# Editing a nanobody against an archaeal cofactor biosynthesis protein

The starting design is a 112-residue nanobody (VHH) set against an archaeal protein containing a dinitrogenase iron-molybdenum cofactor biosynthesis domain. Every structure and outcome described here is computed, not measured. Residues are numbered sequentially along each chain, with no antibody numbering scheme.

Target sequence: MRVKIAIPVKDNEGLESVISDVFSRAKYFFIGELEKERLVESSIIENEYTSLEYGAGPLVIKMLKDKGVKVVATREIGMGASSLLKSYGIKRIQASEGTTVKELIKLIQREL

Starting binder: EVQLVESGGGLVQAGGSLRLSCVASGITLAGGISAWYRQPPGNERDWVATIYKDVIVYADSVKGRFTVSRDNAKNTLYLQMNSLEPEDTATYYCWDNSGKIWGQGTLVTVSS

Predicted complex (target, then binder):
């Protein structure tokens, strides 16, 4: 069974990308598909809401849900986004500052 | 001067309806992110709904019962609340990303 994941990232460096300090206003999202213990597909997309200052959380979560995302790894998340993650059944995994996508994928694999 | 002024709250029986208004001055609501929040007595503020352009996202607890709309000519955000329940009792606040301020709110009390 494939699980689609999303990680907000600061840059477009693939697996070496570093987790963003912010969720809704992150510049990019790493989108990956995990099958058991393997990353079988991935891409980095630009966040169309990155230039909005406040309140974009629900919009970002709706976008991720529409892409089929089931897991989000992030440092911080706002009230509306958190509420929607729970409502949509999207699992949130807490991440630390400075963590790379590669490291976060290992964390996500352990939590699945 | 930038202001968001909520109105339309009051006491209503369970199952009833209310329409809340949020009139903005000093900023233009069109083109921005606007949202409704609520704060139940003795609790933290909860997100209710967000509108951006033609995209509207609702908290699961109000989906199907509440409707957000915006009248650009009147620079006013609306919240139509139907099938009200006692747990909808709260002070309702509008918010806009341009204003960066909260109004005083409007109290909605739903009696059984």
């Amino acid at each position: 069974m494939r699980v689609k994941i999303a990680i907000p990232v600061k840059d477009n460096e693939g697996l070496e990308s570093v987790i963003s300090d912010v969720f809704s206003r992150a510049k990019y999202f790493f989108i990956g598909e995990l099958e058991k213990e393997r990353l079988v597909e991935s891409s980095i997309i630009e966040n169309e809401y990155t230039s909005l200052e406040y309140g974009a959380g629900p919009l970002v979560i709706k976008m991720l849900k529409d892409k089929g995302v089931k897991v989000v790894a992030t440092r911080e998340i706002g009230m509306g986004a958190s509420s929607l993650l729970k409502s949509y059944g999207i699992k949130r995994i807490q991440a630390s500052e400075g963590t790379t996508v590669k490291e976060l994928i290992k964390l996500i694999q352990r939590e699945l | 001067e930038v202001q968001l002024v909520e109105s339309g709250g009051g006491l209503v029986q369970a199952g009833g309806s209310l329409r809340l208004s949020c009139v903005a001055s000093g900023i233009t609501l069109a083109g921005g992110i606007s949202a409704w929040y609520r704060q139940p007595p003795g609790n933290e503020r909860d997100w209710v709904a967000t509108i951006y352009k033609d995209v509207i996202v609702y908290a699961d607890s109000v989906k199907g019962r509440f409707t957000v709309s915006r009248d650009n000519a009147k620079n006013t955000l609306y919240l139509q609340m139907n099938s009200l329940e006692p747990e909808d009792t709260a002070t309702y606040y509008c918010w806009d990303n341009s204003g960066k301020i909260w109004g005083q709110g409007t109290l909605v009390t739903v009696s059984s």

The binder sits across a target loop and the nearby helices. Its Ile33, in CDR1, rests against target Leu52, Gly55, Ala56 and Leu59. From CDR2, Tyr52 meets target Tyr49, Leu52 and Leu59, while Thr50, Val55 and Val57 lie along the helix bearing target Pro58, Leu59 and Lys62. CDR3 gathers Trp95, Asn97 and Lys100 around target Tyr54, and Lys100 forms a salt bridge with target Glu53.

The framework also takes part. Binder Tyr37 touches target Met79, Trp47 covers target Pro58, Met79, Gly80 and Leu84, and Asp60 hydrogen-bonds to target Ser87.

## Trp95→Tyr/Asn97→Asp

Judged against the starting design, Trp95→Tyr/Asn97→Asp confers weaker predicted binding. Both original CDR3 residues lean on target Tyr54, whereas the mutant has no reliable placement. A smaller ring and a new charge arrive together, so neither can be singled out. The start remains the best design so far.

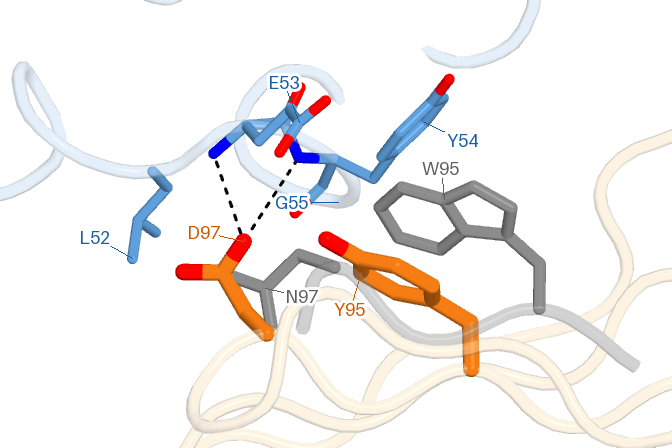
Trp95→Tyr/Asn97→Asp beside target Leu52, Glu53, Tyr54 and Gly55, with old side chains in gray, new ones in orange and target residues in blue. In every panel, a dashed line is a polar contact in that particular model; the description keeps to bonds found in a majority of the models.

## Val57→Arg

Introducing Val57→Arg sharply decreases predicted affinity. The CDR2 valine fits among target Pro58, Lys62 and Leu84, and with arginine the complex cannot be placed with confidence. A long, positive side chain probably suits neither the nonpolar surface nor the neighboring lysine. Valine stays.

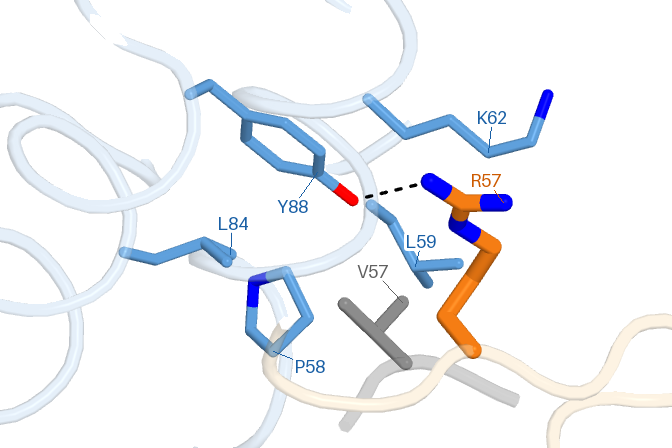
Val57→Arg with target Pro58, Leu59, Lys62, Leu84 and Tyr88.

## Val57→Met

When Val57→Met is modeled, the complex is destabilized. Methionine is nonpolar, yet no dependable arrangement replaces valine's contacts with target Pro58, Lys62 and Leu84. Charge therefore seems to be only part of arginine's problem, and this spot may prefer a short, branched side chain. The edit is dropped.

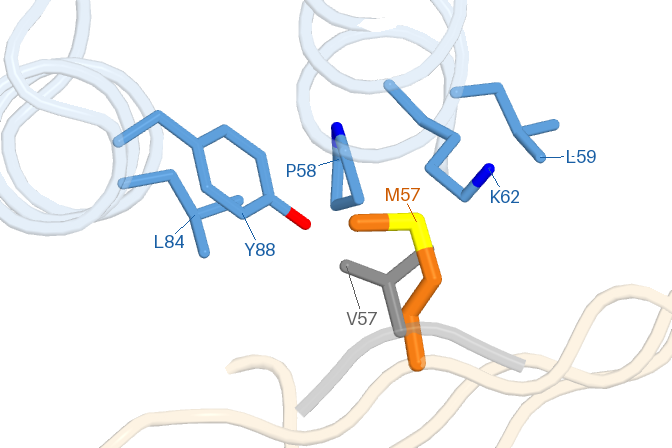
Val57→Met with target Pro58, Leu59, Lys62, Leu84 and Tyr88.

## Ile33→Tyr

The Ile33→Tyr mutant is expected to bind less tightly than the best design so far. In CDR1, isoleucine nestles against target Leu52, Gly55, Ala56 and Leu59, where the loop enters the helix. The mutant's position is uncertain, perhaps because a rigid ring with a polar tip fits this nonpolar patch poorly. Isoleucine is retained.

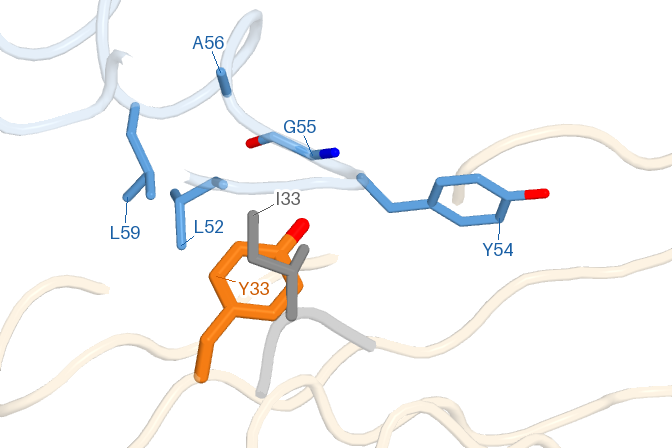
Ile33→Tyr with target Leu52, Tyr54, Gly55, Ala56 and Leu59.

## Thr50→Val

As for Thr50→Val, the binder is predicted to bind about as well as before. Trading a hydroxyl for a methyl keeps this CDR2 position against target Pro58 and adds Leu59. Binder Tyr37 leaves target Met79 for Tyr54 and a hydrogen bond to the Gly55 backbone, and binder Asp60 gains a hydrogen bond to target Ser83. However, binder Ile33 loses target Gly55 and Ala56. The changes appear to cancel, and the edit is not kept.

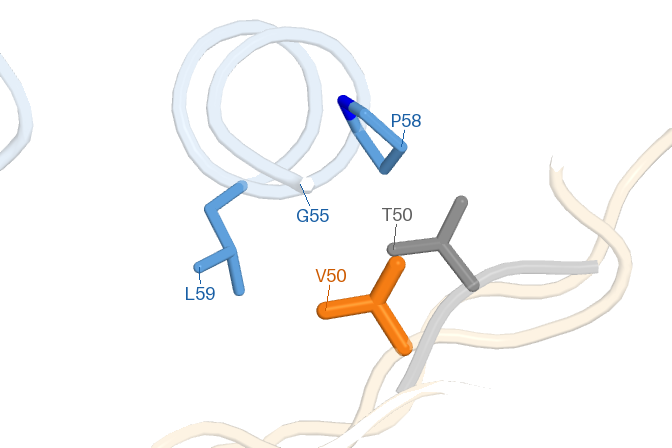
Thr50→Val with target Gly55, Pro58 and Leu59.

## Thr50→Ile/Trp95→Gln

Compared with the best design so far, Thr50→Ile/Trp95→Gln confers no clear change in predicted binding. Binder Ile50 still touches target Pro58, and Gln95 still meets target Tyr54, now joined by framework Trp102. Binder Ile33 again loses target Gly55 and Ala56, and Tyr37 loses target Met79. In this combination a ring at position 95 seems dispensable, possibly because Trp102 helps cover the tyrosine. Neither edit is carried forward.

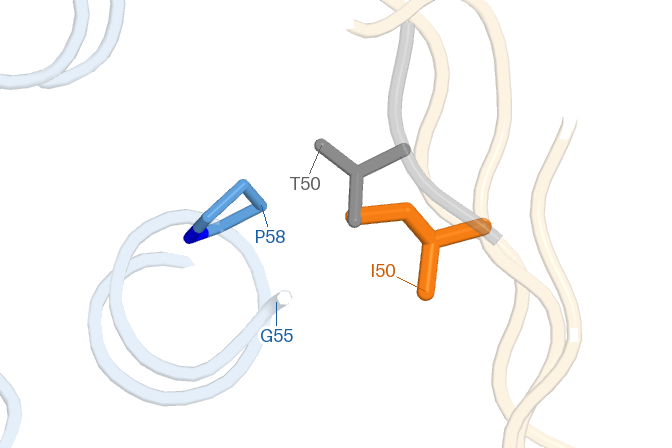
Thr50→Ile with target Gly55 and Pro58.

## Tyr58→Glu/Asn97→Lys

Introducing Tyr58→Glu/Asn97→Lys greatly lowers predicted affinity. Beforehand, CDR2 Tyr58 only grazes target Leu84, and CDR3 Asn97 rests on target Tyr54. The mutant yields no trustworthy complex. Either new charge could be poorly accommodated, but the old contacts do not show which, and both edits are discarded.

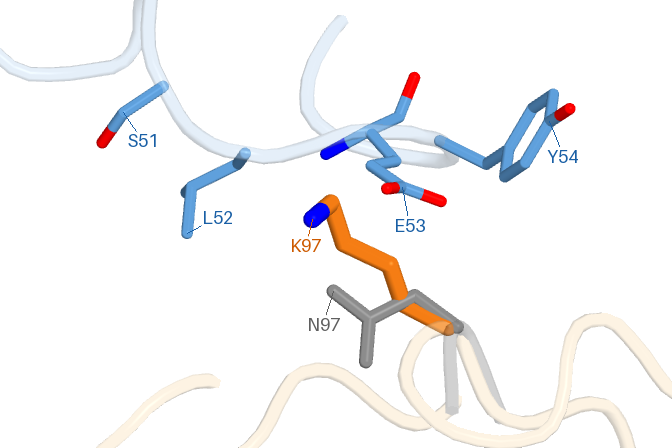
Asn97→Lys, laid onto the earlier design's pose, with target Ser51, Leu52, Glu53 and Tyr54.

## Ile33→Phe

When Ile33→Phe is modeled, the complex becomes less stable. Isoleucine's fit against target Leu52, Gly55, Ala56 and Leu59 again gives way to an uncertain placement. Phenylalanine lacks tyrosine's hydroxyl, so the bulk or flatness of the ring is the likelier difficulty for both. The starting design stands.

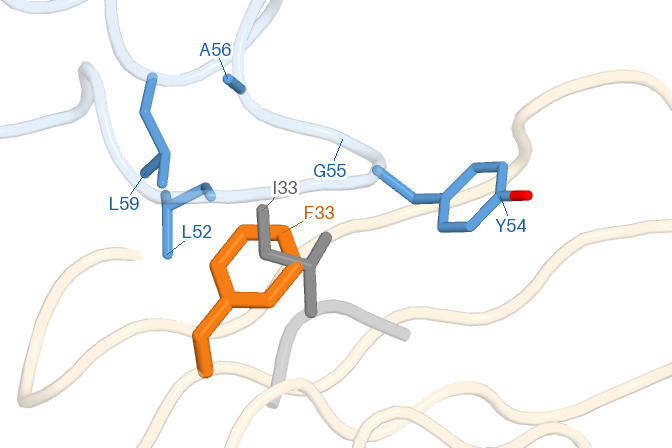
Ile33→Phe with target Leu52, Tyr54, Gly55, Ala56 and Leu59.

## Ile33→Asp/Ser34→Leu

The Ile33→Asp/Ser34→Leu mutant is expected to bind far less tightly than the best design so far, and it has no well-defined position on the target. Aspartate would bring a charge to the nonpolar patch around target Leu52 and Leu59, which is plausibly costly. Binder Ser34 has no lasting target contact, but a larger leucine there could disturb CDR1, so the cause stays open. Both edits are dropped.

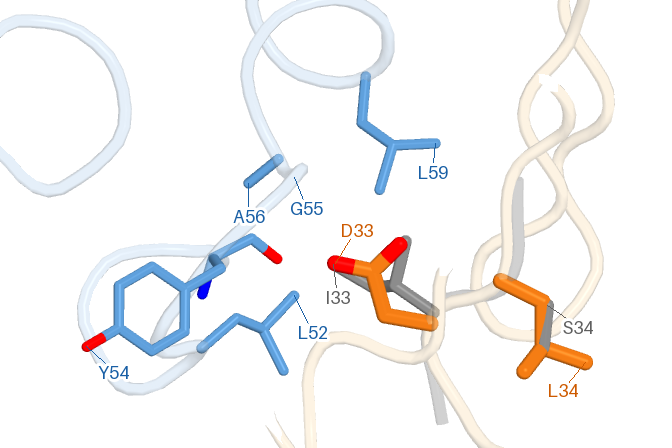
Ile33→Asp/Ser34→Leu, laid onto the earlier design's pose, with target Leu52, Tyr54, Gly55, Ala56 and Leu59.

## Ile33→Leu

As for Ile33→Leu, the binder ends up binding better in the prediction. Leucine touches the same target residues as isoleucine: Leu52, Gly55, Ala56 and Leu59. Around it, binder Tyr37 gains target Tyr54, Trp95 hydrogen-bonds to the backbone of that tyrosine, and Thr50 shifts from target Pro58 to Leu59.

Leucine keeps isoleucine's size and nonpolar character but branches farther from the backbone. That may let its neighbors settle against the loop without the bulk of a ring. This mutant becomes the best design so far.

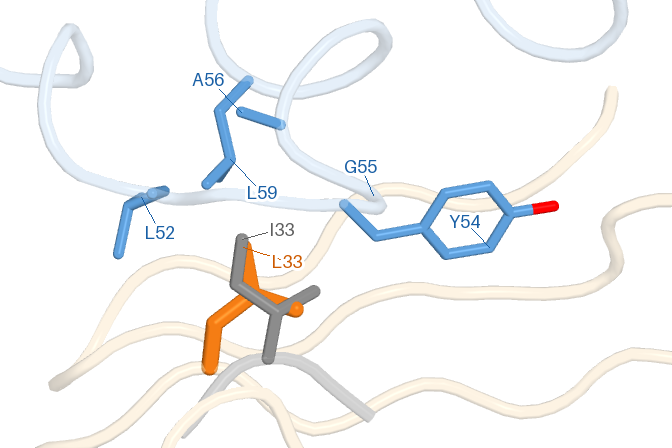
Ile33→Leu with target Leu52, Tyr54, Gly55, Ala56 and Leu59.

## Asn97→Asp

Judged against the Leu33 design, Asn97→Asp confers improved predicted binding. In that design, the CDR3 asparagine touches target Leu52 and hydrogen-bonds to the backbone of Glu53 and Tyr54. Aspartate keeps the Leu52 contact and the Glu53 backbone bond, although its charge lies close to the like charge of Glu53. Binder Tyr37 now touches target Gly55, and both Tyr37 and Thr50 hydrogen-bond to that glycine's backbone. Binder Lys100 loses its salt bridge to target Glu53, and Asp60 no longer rests on target Ser87.

A closer hold on the loop backbone apparently outweighs the less favorable charges. The earlier setback with Asp97 involved Tyr95 and Ile33, so context seems to matter. The edit is carried forward with Leu33.

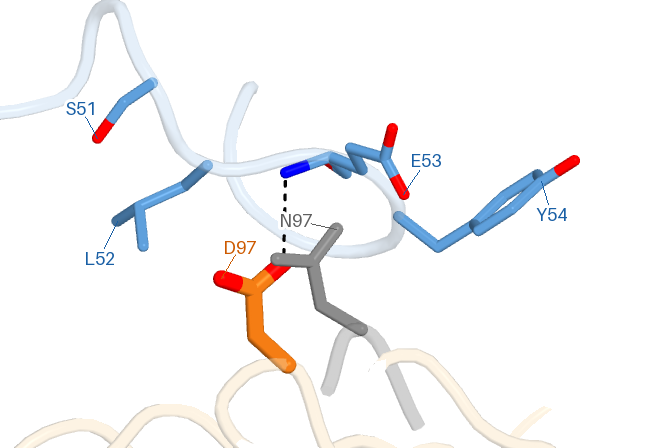
Asn97→Asp with target Ser51, Leu52, Glu53 and Tyr54.

## Tyr52→Trp/Asp97→Glu

Introducing Tyr52→Trp/Asp97→Glu markedly decreases predicted affinity. In CDR2, tryptophan still reaches target Tyr49 and Leu59 but loses Leu52, while Glu97 repeats the contacts of aspartate. Binder Tyr37 no longer rests on target Gly55, and Trp95 loses its hydrogen bond to the target Tyr54 backbone. Either larger side chain might hold the binder away from the loop. Neither is adopted.

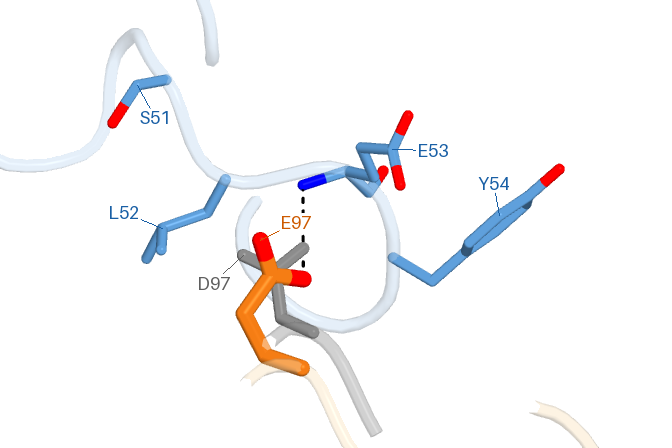
Asp97→Glu with target Ser51, Leu52, Glu53 and Tyr54.

## Lys100→His

When Lys100→His is modeled, the complex is destabilized. The CDR3 lysine lies against target Glu53, and histidine hydrogen-bonds to it instead. Binder Asp97 gains a bond to the target Tyr54 backbone, but Tyr37 loses its hold on target Tyr54 and Gly55, including its hydrogen bond. That loss may outweigh the gains, and lysine's positive charge may also better offset the nearby acids. Lysine stays.

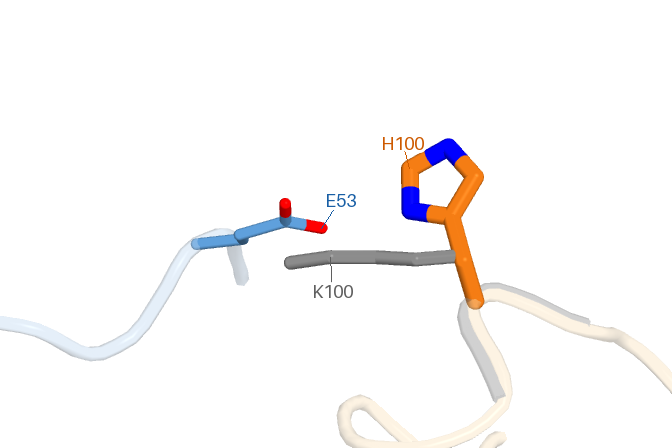
Lys100→His with target Glu53, the old binder laid onto the new pose.

## Tyr52→Asn

The Tyr52→Asn mutant is expected to bind much less tightly than the best design so far. The binder's tyrosine spans target Tyr49, Leu52 and Leu59, whereas asparagine reaches only Leu59. Binder Leu33 also loses target Ala56, and both Tyr37 and Thr50 give up interactions with target Gly55. A new contact between binder Trp95 and target Glu53 does not compensate.

This edit isolates position 52, and it suggests that the ring both covers a nonpolar cluster and steadies the surrounding interface. Tyrosine is retained.

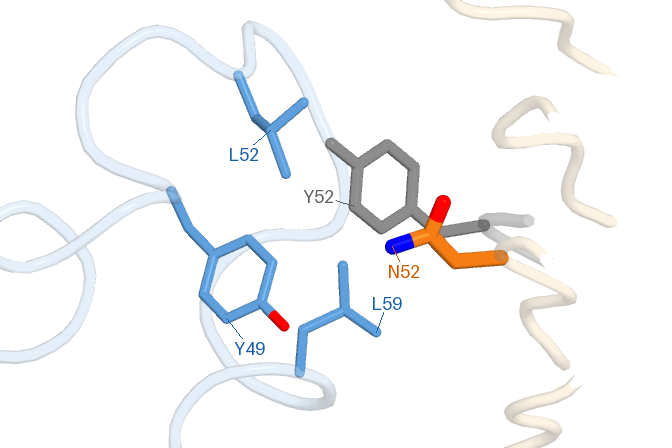
Tyr52→Asn with target Tyr49, Leu52 and Leu59.

## Tyr52→Ile/Asp97→Ser

As for Tyr52→Ile/Asp97→Ser, the binder is predicted to bind far worse, with no credible docked arrangement. Isoleucine is nonpolar but may lack the reach to span target Tyr49, Leu52 and Leu59. Serine may be too short to reproduce aspartate's bond to the target Glu53 backbone. Their effects cannot be separated, and both are dropped.

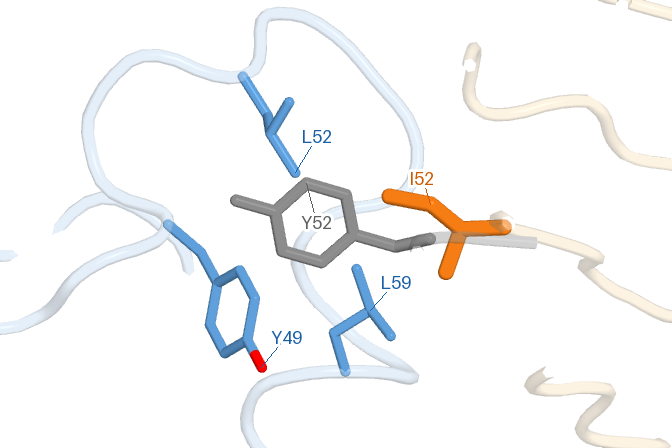
Tyr52→Ile with target Tyr49, Leu52 and Leu59.

## Ala35→Gly/Tyr52→Asn

Relative to the best design so far, Ala35→Gly/Tyr52→Asn confers much weaker predicted binding. In CDR1, Ala35 only brushes target Gly55, while binder Tyr52 covers target Tyr49, Leu52 and Leu59. The mutant cannot be positioned reliably. Asn52 alone already causes a large predicted loss, so glycine offers no rescue and its own effect is unclear. Neither edit is kept.

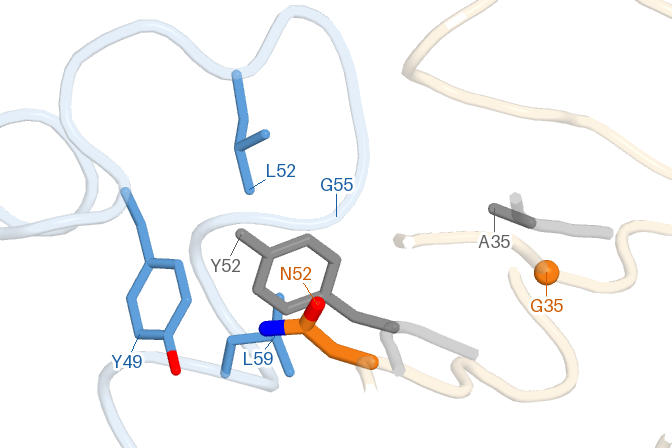
Ala35→Gly/Tyr52→Asn with target Tyr49, Leu52, Gly55 and Leu59.

## Leu29→Ile/Val55→Ile

Introducing Leu29→Ile/Val55→Ile increases predicted affinity. Position 29, in CDR1, has no persistent target contact before or after. In CDR2, Ile55 meets target Leu59 and Lys62 just as valine does. Its extra carbon might fill that space better, or Ile29 might adjust CDR1 from within, but the unchanged contacts do not explain the gain. Both edits join Leu33 and Asp97 in the best design so far.

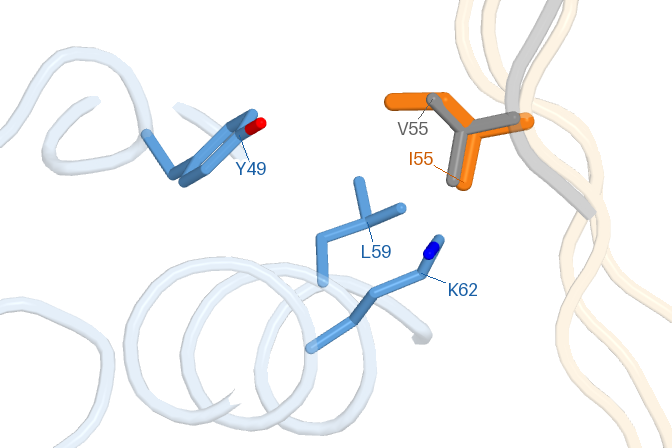
Val55→Ile with target Tyr49, Leu59 and Lys62.

## Ser34→Asn

When Ser34→Asn is modeled, the stability of the complex is essentially unaffected. Neither side chain at this CDR1 position stays in touch with the target. Binder Lys100 regains its salt bridge with target Glu53, without a clear predicted benefit. Serine is retained.

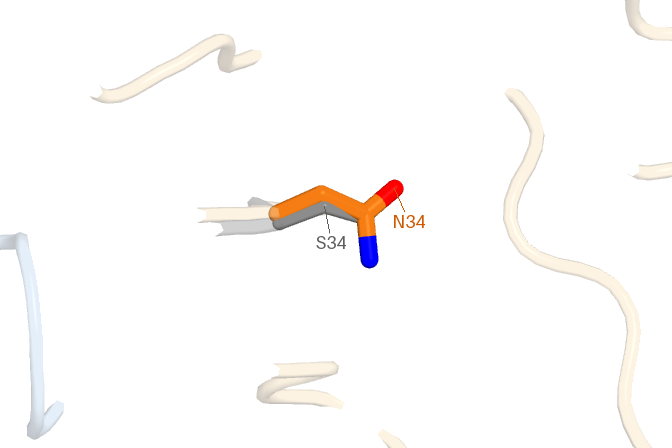
Ser34→Asn, with no target residue close enough to be drawn.

## Ala30→Glu

The Ala30→Glu mutant is expected to bind about as well as the best design so far. Neither alanine nor glutamate at this CDR1 position engages the target consistently, which probably explains why the added charge matters so little. The edit is not carried forward.

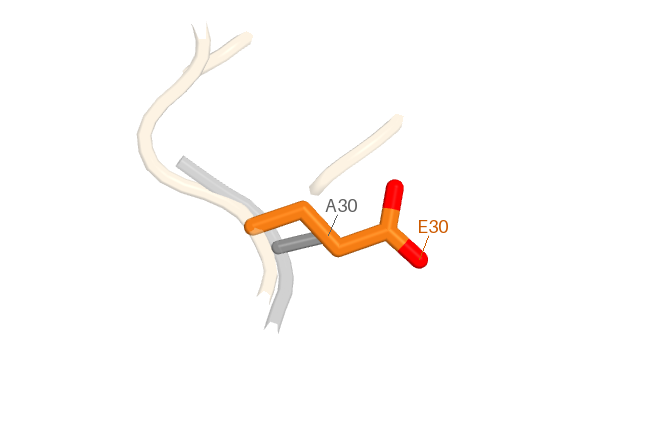
Ala30→Glu, with no target residue close enough to be drawn.

## The final design

The best design overall carries Leu29→Ile/Ile33→Leu/Val55→Ile/Asn97→Asp. It is predicted to bind far better than the start, and its interface is modeled with confidence.

Final binder: EVQLVESGGGLVQAGGSLRLSCVASGITIAGGLSAWYRQPPGNERDWVATIYKDIIVYADSVKGRFTVSRDNAKNTLYLQMNSLEPEDTATYYCWDDSGKIWGQGTLVTVSS

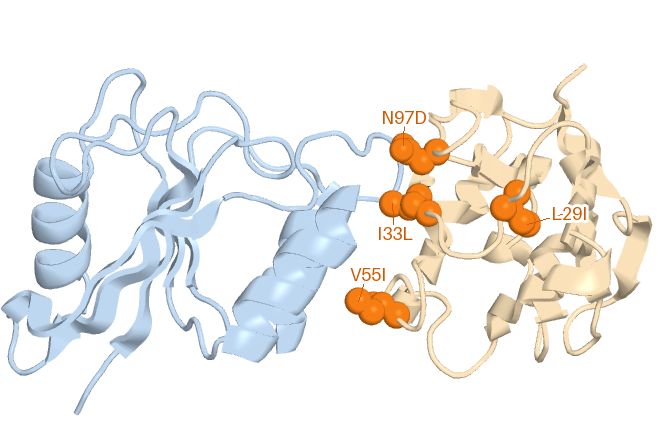
The whole final complex, with the target in pale blue, the binder in pale orange and the side chains that differ from the start as orange spheres.

## What this target wants from a binder

The predictions favor a close fit to the target loop from Tyr49 to Gly55. Leucine is the preferred residue at binder position 33, against target Leu52, Gly55 and Ala56. Tyrosine is preferred at binder position 52, where it spans target Tyr49, Leu52 and Leu59.

They also favor side chains that can hydrogen-bond to this loop's backbone. In the final model, binder Tyr37 and Thr50 bond to target Gly55, Trp95 to target Tyr54, Asp97 to target Glu53, and Lys100 to target Ser51. Binder Tyr37, Trp95 and Trp102 surround target Tyr54 with aromatic rings. Aspartate is favored over asparagine at binder position 97 in the Leu33 background, even though it sits near an acid and displaces a salt bridge.

Along the helices, the predictions favor nonpolar cover: binder Trp47 over target Pro58 and Leu84, a compact Val57 on target Pro58, and Ile55 against target Leu59 and Lys62. The predicted benefit of Ile55 is seen only together with Ile29. Binder positions 50 and 95 show some tolerance in the starting background, and positions 30 and 34 accept the single polar edits tried.

The predictions disfavor aromatic rings at binder position 33, long side chains at 57 and histidine at 100. Every mutant that replaces binder Tyr52 is computed to bind far worse, although only the asparagine edit shows this on its own.